# Reshaping a minibinder for a HigA2-like protein

The target was a HigA2-like helix-turn-helix domain-containing protein from Gammaproteobacteria.

Target sequence: MATHDTTIQHTTPANGNVFDDLGFPPLEANKLQLKAQLMVTITQWVNEHQLTQQQAAEQLEVSRPRVSDVVNGKIEKFTIDALVDMIEHTGQHVTMNVA

Starting binder: SMTPEQFKEMLKIAAYPLVVIALKKFGVDEEEAEKVRKQFWKDLAKVDDYEDINRVFRRFLRKLRRLAEEANGGDDEDVPAFFRN

Computed backbone of the complex, before any changes:
């Protein structure tokens, strides 16, 4: 850790992973963090373009209940594969860094 | 580091697997747990800084913990640590 910012006494996760701070096993926490980031991206896209869930479903090429599951945060219903597919339909591209 | 808005969005997502654990491991009623999760989302909408966001999240965890304890006949030794404050 290169930073020594002692002025910030907030409760955000030390490594930026909420699931790790909640005590999920490290492998599971890393996967949940990735899924959550993708779900937040899709939700933000829906909101920024002011789409109804039906309009979003048509563009994402999924059912409307599937869009509802994303927007309501039902992370256990998705694979990373499925979320990447949905994001690609928005014209965005997912890139990954492996540390 | 996450902004307060990013932090809220991540916590909203994190609430779902915690509810699933409460349902599947501790037998909490699905409708009750979902009400607690939805109220958590509503409470988050009213706050904007890290301290308040964490206070709302801890309240959500406490409510889930209480439901898990009630479903297990009041025995809190089986409730996972991540339901703590």
């Amino acid at each position: 850790m290169a930073t020594h910012d002692t002025t910030i006494q907030h409760t955000t996760p030390a490594n930026g992973n909420v699931f790790d701070d909640l005590g999920f096993p490290p492998l599971e926490a890393n996967k949940l963090q990735l899924k959550a980031q993708l779900m937040v991206t899709i939700t933000q896209w829906v909101n920024e373009h002011q789409l109804t869930q039906q309009q979003a479903a048509e563009q994402l090429e999924v059912s409307r209940p599937r869009v509802s599951d994303v927007v309501n945060g039902k992370i256990e219903k998705f694979t990373i594969d499925a979320l990447v597919d949905m994001i690609e339909h928005t014209g965005q591209h997912v890139t990954m860094n492996v540390a | 580091s996450m902004t307060p808005e990013q932090f809220k969005e991540m916590l909203k997502i994190a609430a779902y697997p915690l509810v699933v654990i409460a349902l599947k491991k501790f037998g909490v009623d699905e409708e009750e747990a979902e009400k607690v999760r939805k109220q958590f989302w509503k409470d988050l909408a009213k706050v904007d800084d890290y301290e308040d966001i964490n206070r709302v999240f801890r309240r959500f965890l406490r409510k889930l913990r209480r439901l898990a304890e009630e479903a297990n006949g009041g025995d809190d030794e089986d409730v996972p640590a991540f339901f703590r404050n």

All structures and outcomes here were computed, not measured in an experiment.

## 1. p.Ala14Val

Our model suggested that p.Ala14Val left recognition of the target about the same. In the binder's first helix, Ala14 rested against target Phe19. Valine kept that contact and added target Val18, but the binder shifted, gaining some contacts and losing others. The starting design remained the template, the running best on which each candidate was built.

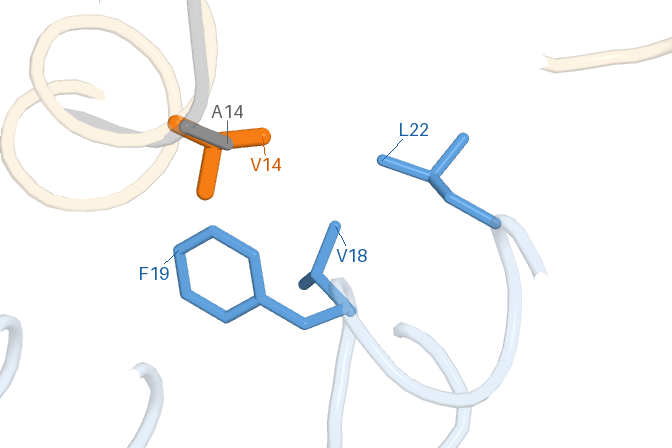
The p.Ala14Val change, with the old side chain in gray, the new in orange, and target Val18, Phe19 and Leu22 in blue. In every panel, a dashed line is a polar contact in that particular model; a bond that most other predictions lack is treated as absent in the text.

## 2. p.Glu9Lys and p.Leu11Ile

Introducing p.Glu9Lys and p.Leu11Ile lowered predicted affinity. These first-helix positions still met target Val40 and Val18, respectively, but contacts with target Glu76 and Thr11 disappeared elsewhere. Either the charge reversal or the altered branching could have been responsible, and neither was kept.

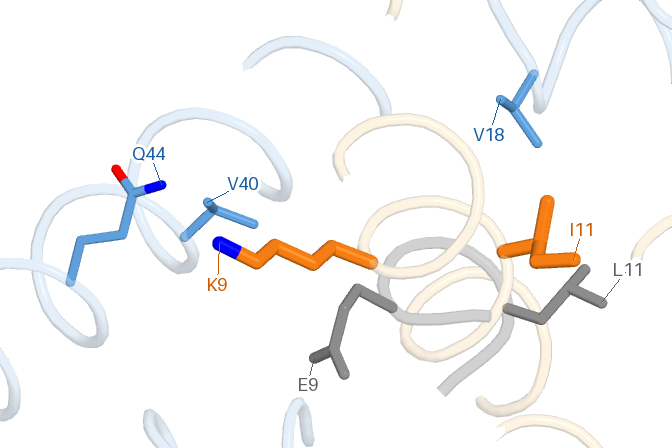
The p.Glu9Lys and p.Leu11Ile changes with target Val18, Val40 and Gln44.

## 3. p.Ala14Leu

For p.Ala14Leu, the computed effect on binding was strongly unfavorable. The binder could no longer be placed reliably, leaving no new contacts to interpret. Since valine had been tolerated, the space beside target Phe19 was probably too tight for a longer side chain.

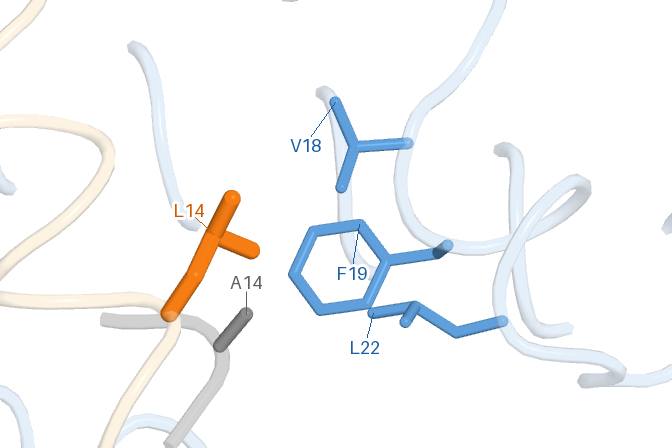
The p.Ala14Leu change with target Val18, Phe19 and Leu22.

## 4. p.Ala14Phe and p.Tyr50Ser

Together, p.Ala14Phe and p.Tyr50Ser amounted to a large predicted setback. Again, no dependable arrangement emerged. Phenylalanine may have crowded target Phe19, while serine removed a third-helix ring that had touched target Thr12. Their effects could not be separated, and both were dropped.

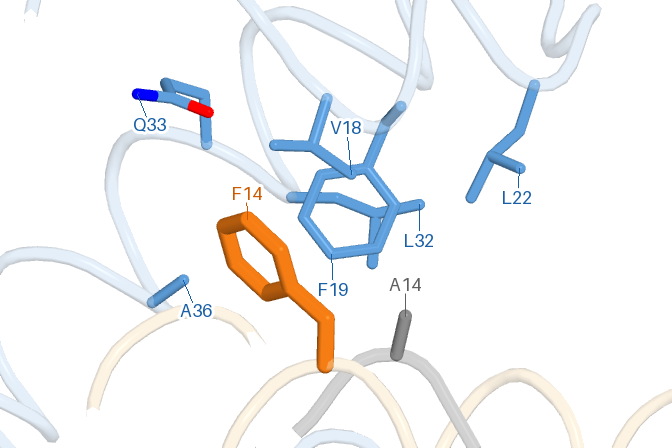
The p.Ala14Phe change with target Val18, Phe19, Leu32 and Ala36.

## 5. p.Glu9Leu

The model indicated that p.Glu9Leu enhanced recognition of the target. Glutamate in the first helix had met only target Val40, whereas leucine also reached Thr43 and Gln44 along the same target helix. A nonpolar side chain plausibly covered this patch better than a charged one that prefers water. This candidate became the template.

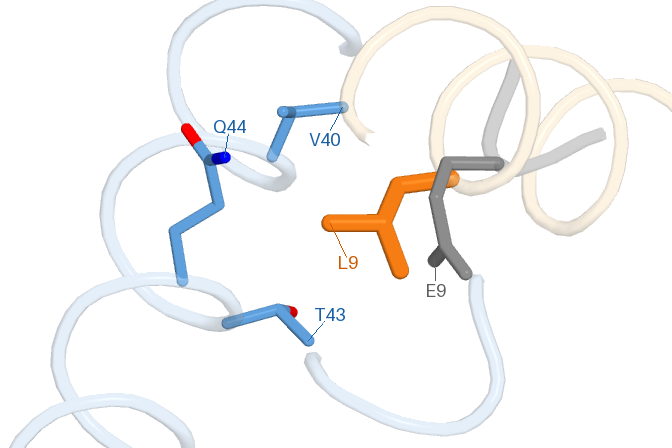
The p.Glu9Leu change with target Val40, Thr43 and Gln44.

## 6. p.Ala14Glu

Putting p.Ala14Glu into the binder sharply reduced its expected affinity. Glutamate touched target Val18 as well as Phe19, but the binder moved, and its Met10 and Leu11 lost hold of target Val18. Excess size again seemed likely, compounded by a charge among nonpolar neighbors. Alanine stayed.

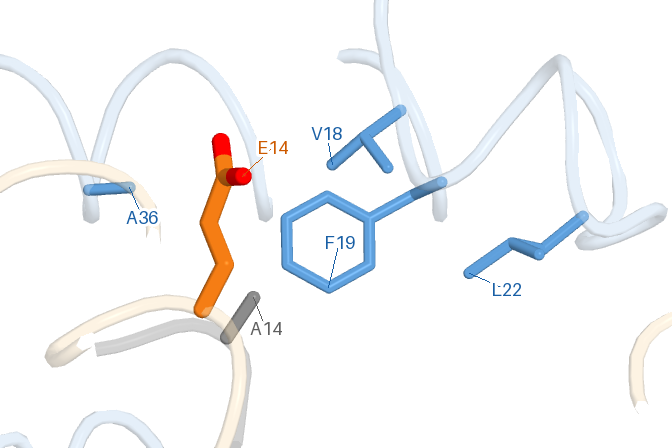
The p.Ala14Glu change with target Val18, Phe19, Leu22 and Ala36.

## 7. p.Tyr16Asp and p.Asn54His

The modelled effect of p.Tyr16Asp and p.Asn54His on binding was roughly neutral. First-helix Tyr16 had lain against target Gly73 and Lys74. Aspartate kept the latter contact and hydrogen-bonded to the backbone of target Ile75 and Glu76. Third-helix Asn54 had grazed target His10 and Pro13, while histidine found no lasting partner. The binder shifted, and losses elsewhere may have offset the new bonds. The template was unchanged.

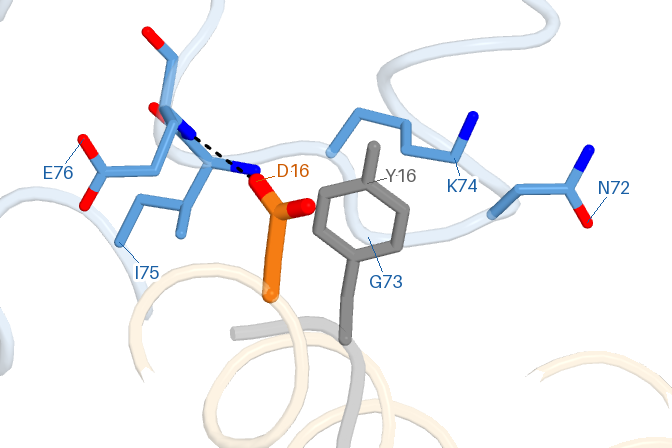
The p.Tyr16Asp change with target Gly73, Lys74, Ile75 and Glu76.

## 8. p.Tyr50Leu and p.Leu61Met

The prediction for p.Tyr50Leu with p.Leu61Met was a setback. Both third-helix positions loosened their hold: binder residue 50 lost target Ala14, and residue 61 now only brushed target Leu22. Leucine may have lacked tyrosine's reach, or flexible methionine may have fitted less snugly. Neither was retained.

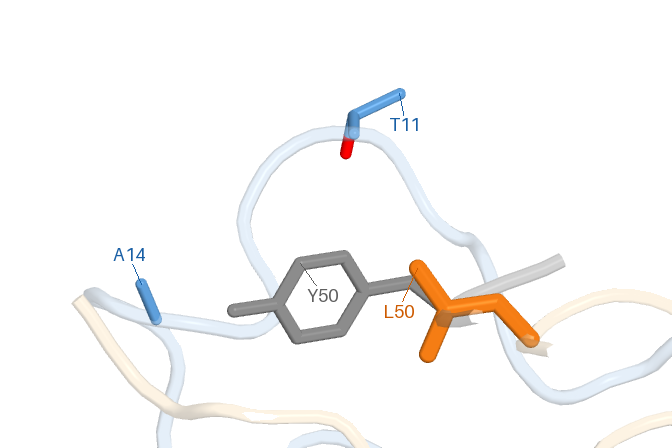
The p.Tyr50Leu change with target Thr11 and Ala14.

## 9. p.Met10Gln and p.Ile13Val

Our model suggested that p.Met10Gln and p.Ile13Val greatly hindered recognition. In the first helix, glutamine kept target Val18 and hydrogen-bonded to target Gln33, but gave up methionine's contacts with target Ala36 and Gln37. The shorter valine no longer reached target Val40. The new bond apparently could not repay the pair's lost packing, and the template stood.

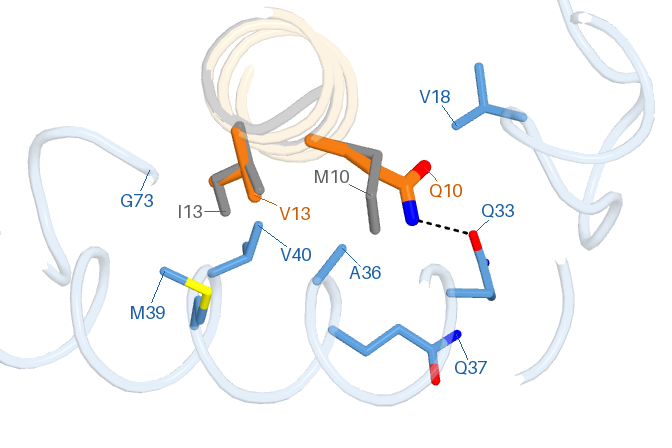
The p.Met10Gln and p.Ile13Val changes with target Val18, Gln33, Ala36, Gln37 and Val40.

## 10. p.Ser1Thr and p.Ile13Gln

Introducing p.Ser1Thr and p.Ile13Gln lowered predicted affinity steeply. At the binder's tip, threonine lost only serine's faint contacts with target Ala14 and Asn15. Glutamine at position 13 lost target Val40 and Ile75. A polar amide in that greasy patch was the likelier cause, although it was not tested alone. Both changes were discarded.

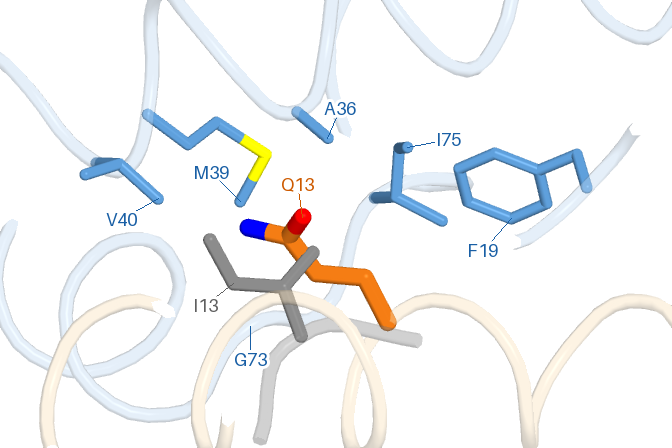
The p.Ile13Gln change with target Ala36, Met39, Val40 and Ile75.

## 11. p.Phe7Ala and p.Glu51Phe

For p.Phe7Ala and p.Glu51Phe, the computed effect on binding was unfavorable. First-helix Phe7 had leaned on target Pro13, and third-helix Glu51 had skimmed target Thr3. Neither replacement held a consistent contact, so the added ring seemingly could not substitute for the one removed. The template stayed as it was.

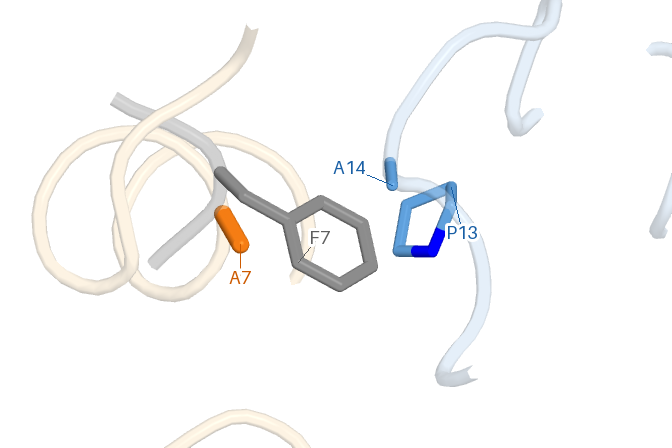
The p.Phe7Ala change with target Pro13 and Ala14.

## 12. p.Gln6Asn and p.Leu18Tyr

Pairing p.Gln6Asn with p.Leu18Tyr brought a major predicted setback. Yet both first-helix positions gained contacts. Asn6 settled against target Val40 and hydrogen-bonded to target Gln44, which glutamine had only grazed. Tyr18 kept leucine's contact with target Phe24 and bonded to the backbone of target Leu22. Binder Leu9 and Ile21 lost target Gln44 and Phe24, respectively, but the contacts did not clearly explain so large a drop. The pair was set aside.

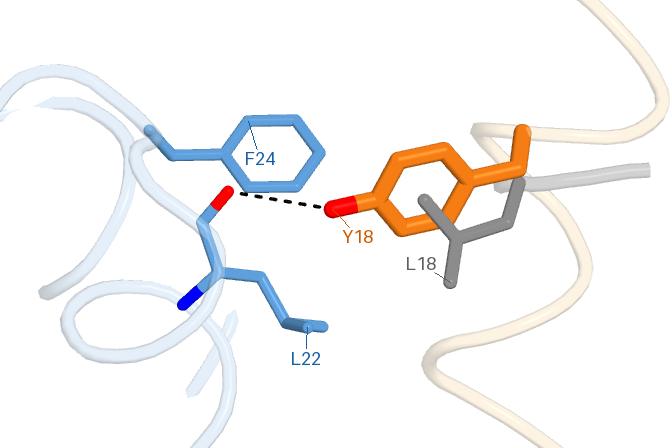
The p.Leu18Tyr change with target Leu22 and Phe24.

## 13. p.Pro17Leu and p.Asn85Leu

According to the model, p.Pro17Leu and p.Asn85Leu greatly enhanced recognition. First-helix Pro17 had touched only target Ile75, while leucine also engaged target Phe19, Phe24 and Leu32. It plausibly filled a hydrophobic pocket, and it restored the backbone hydrogen-bond donor that proline lacks, which may have steadied the helix.

At the binder's end, where asparagine had no stable partner, Leu85 merely brushed target Gln9 and His10. Position 17 therefore looked more influential, though no candidate isolated it. Both changes joined Leu9 in the template.

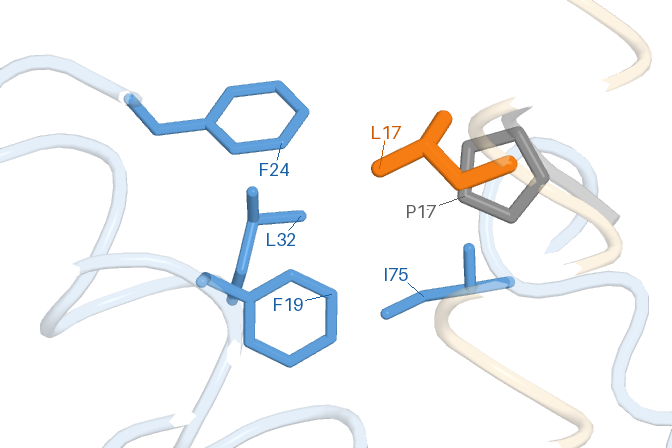
The p.Pro17Leu change with target Phe19, Phe24, Leu32 and Ile75.

## 14. p.Phe7Arg and p.Ala81Lys

Adding p.Phe7Arg and p.Ala81Lys cut expected affinity sharply. Arginine traded the ring's packing against target Thr12 and Ala14 for hydrogen bonds to the backbone of target Pro13 and Gly16. In the binder's tail, lysine lost alanine's light touch on target Leu22. The binder shifted, and its Ile13 left target Met39 and Gly73, suggesting a disturbance beyond the changed sites. Neither change was kept.

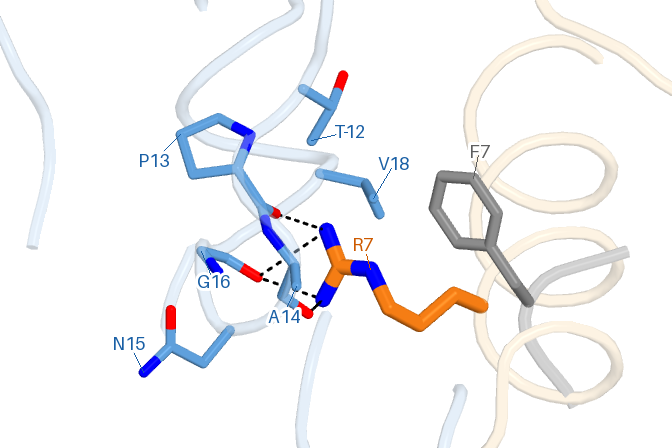
The p.Phe7Arg change with target Thr12, Pro13, Ala14 and Gly16.

## 15. p.Leu9Tyr

The modelled effect of p.Leu9Tyr on binding was unfavorable. Tyrosine retained target Val40 and Thr43, added target Met39 and Gly73, and hydrogen-bonded to the backbone of target Val70. However, binder Met10 lost target Gln37, and binder Tyr16 lost target Gly73. The bulky ring may have gained ground at its neighbors' expense. Leucine stayed.

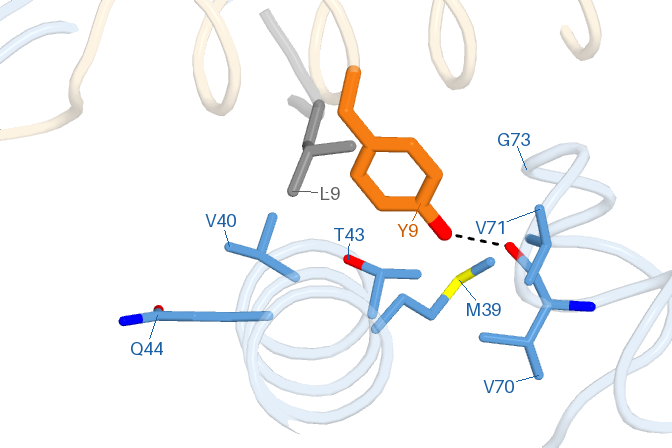
The p.Leu9Tyr change with target Met39, Val40, Thr43, Val70 and Gly73.

## 16. p.Phe7Arg and p.Asn54Asp

The computed verdict on p.Phe7Arg with p.Asn54Asp was a large setback. Arginine left target Thr12 and Ala14 and only grazed target Asn15 and Gly16. Aspartate lost asparagine's contact with target Thr11 and its bond to the backbone of target Thr12, possibly because a carboxylate cannot donate a hydrogen bond. The binder shifted again, and the template stood.

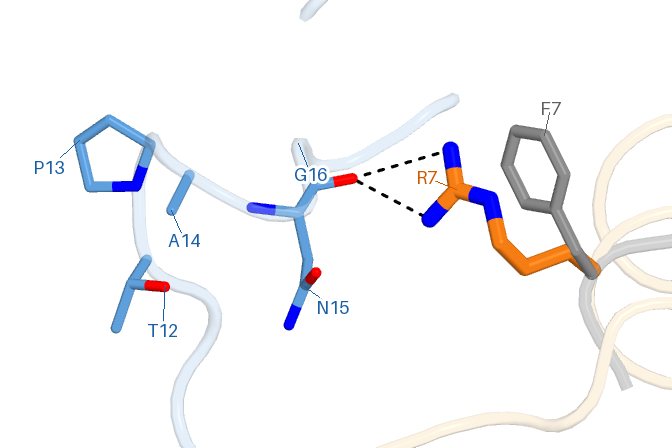
The p.Phe7Arg change with target Thr12, Ala14, Asn15 and Gly16.

## 17. p.Phe7Arg and p.Phe82His

Our model suggested that p.Phe7Arg and p.Phe82His severely hindered recognition. Arginine kept target Ala14 but lost target Thr12. In the tail, histidine lost both phenylalanine's packing and its backbone hydrogen bond with target Leu22. Every candidate carrying Arg7 shifted and fared much worse, which implicated arginine, although it never appeared alone. This pair was also dropped.

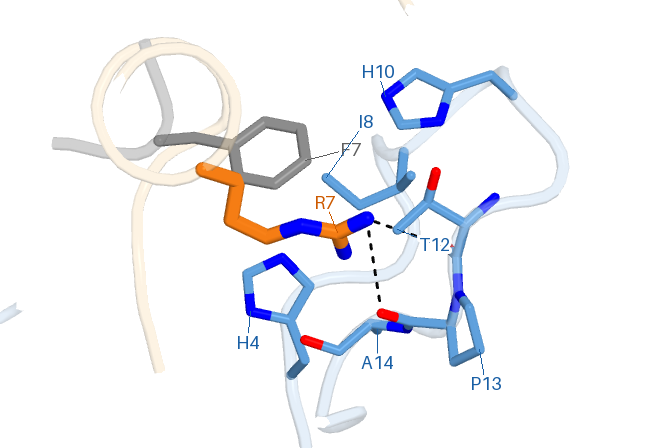
The p.Phe7Arg change with target His10, Thr12, Pro13 and Ala14.

## The best design and what the target wants

The best design was candidate 13, carrying p.Glu9Leu, p.Pro17Leu and p.Asn85Leu. It was predicted to be far better than the start, with a confidently modelled interface.

Final binder: SMTPEQFKLMLKIAAYLLVVIALKKFGVDEEEAEKVRKQFWKDLAKVDDYEDINRVFRRFLRKLRRLAEEANGGDDEDVPAFFRL

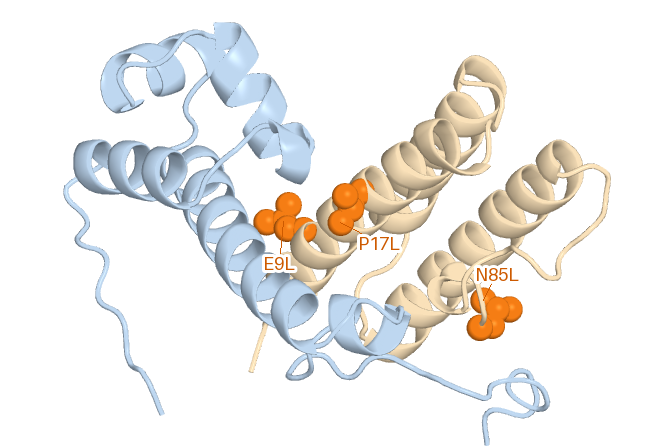
The final complex, with the target in pale blue, the binder in pale orange and side chains that differ from the start as orange spheres.

The predictions favored a largely nonpolar face on the binder's first helix. Leucine suited position 9, against target Val40 and Thr43, and position 17, among target Phe19, Phe24, Leu32 and Ile75. Binder Met10 and Ile13 covered the patch around target Ala36, while binder Leu11, Leu18 and Ile21 extended the surface over target Val18, Leu22 and Phe24. Position 14 favored something small, alanine or valine.

Around that core, the favored design kept aromatic Phe7 and Tyr50 and hydrogen-bonding Asn54 against the target's Thr11 to Ala14 loop. Binder Phe57, Leu61 and Phe82 supplied hydrophobic cover for target Leu22. Position 16 appeared more forgiving, accepting aspartate in a paired change.

The predictions argued against larger or charged residues at binder position 14 and tyrosine at 9. Less directly, paired changes warned against glutamine at 10 or 13, tyrosine at 18, and removing the ring at 7. New hydrogen bonds did not yield a better candidate when existing packing was lost along the way.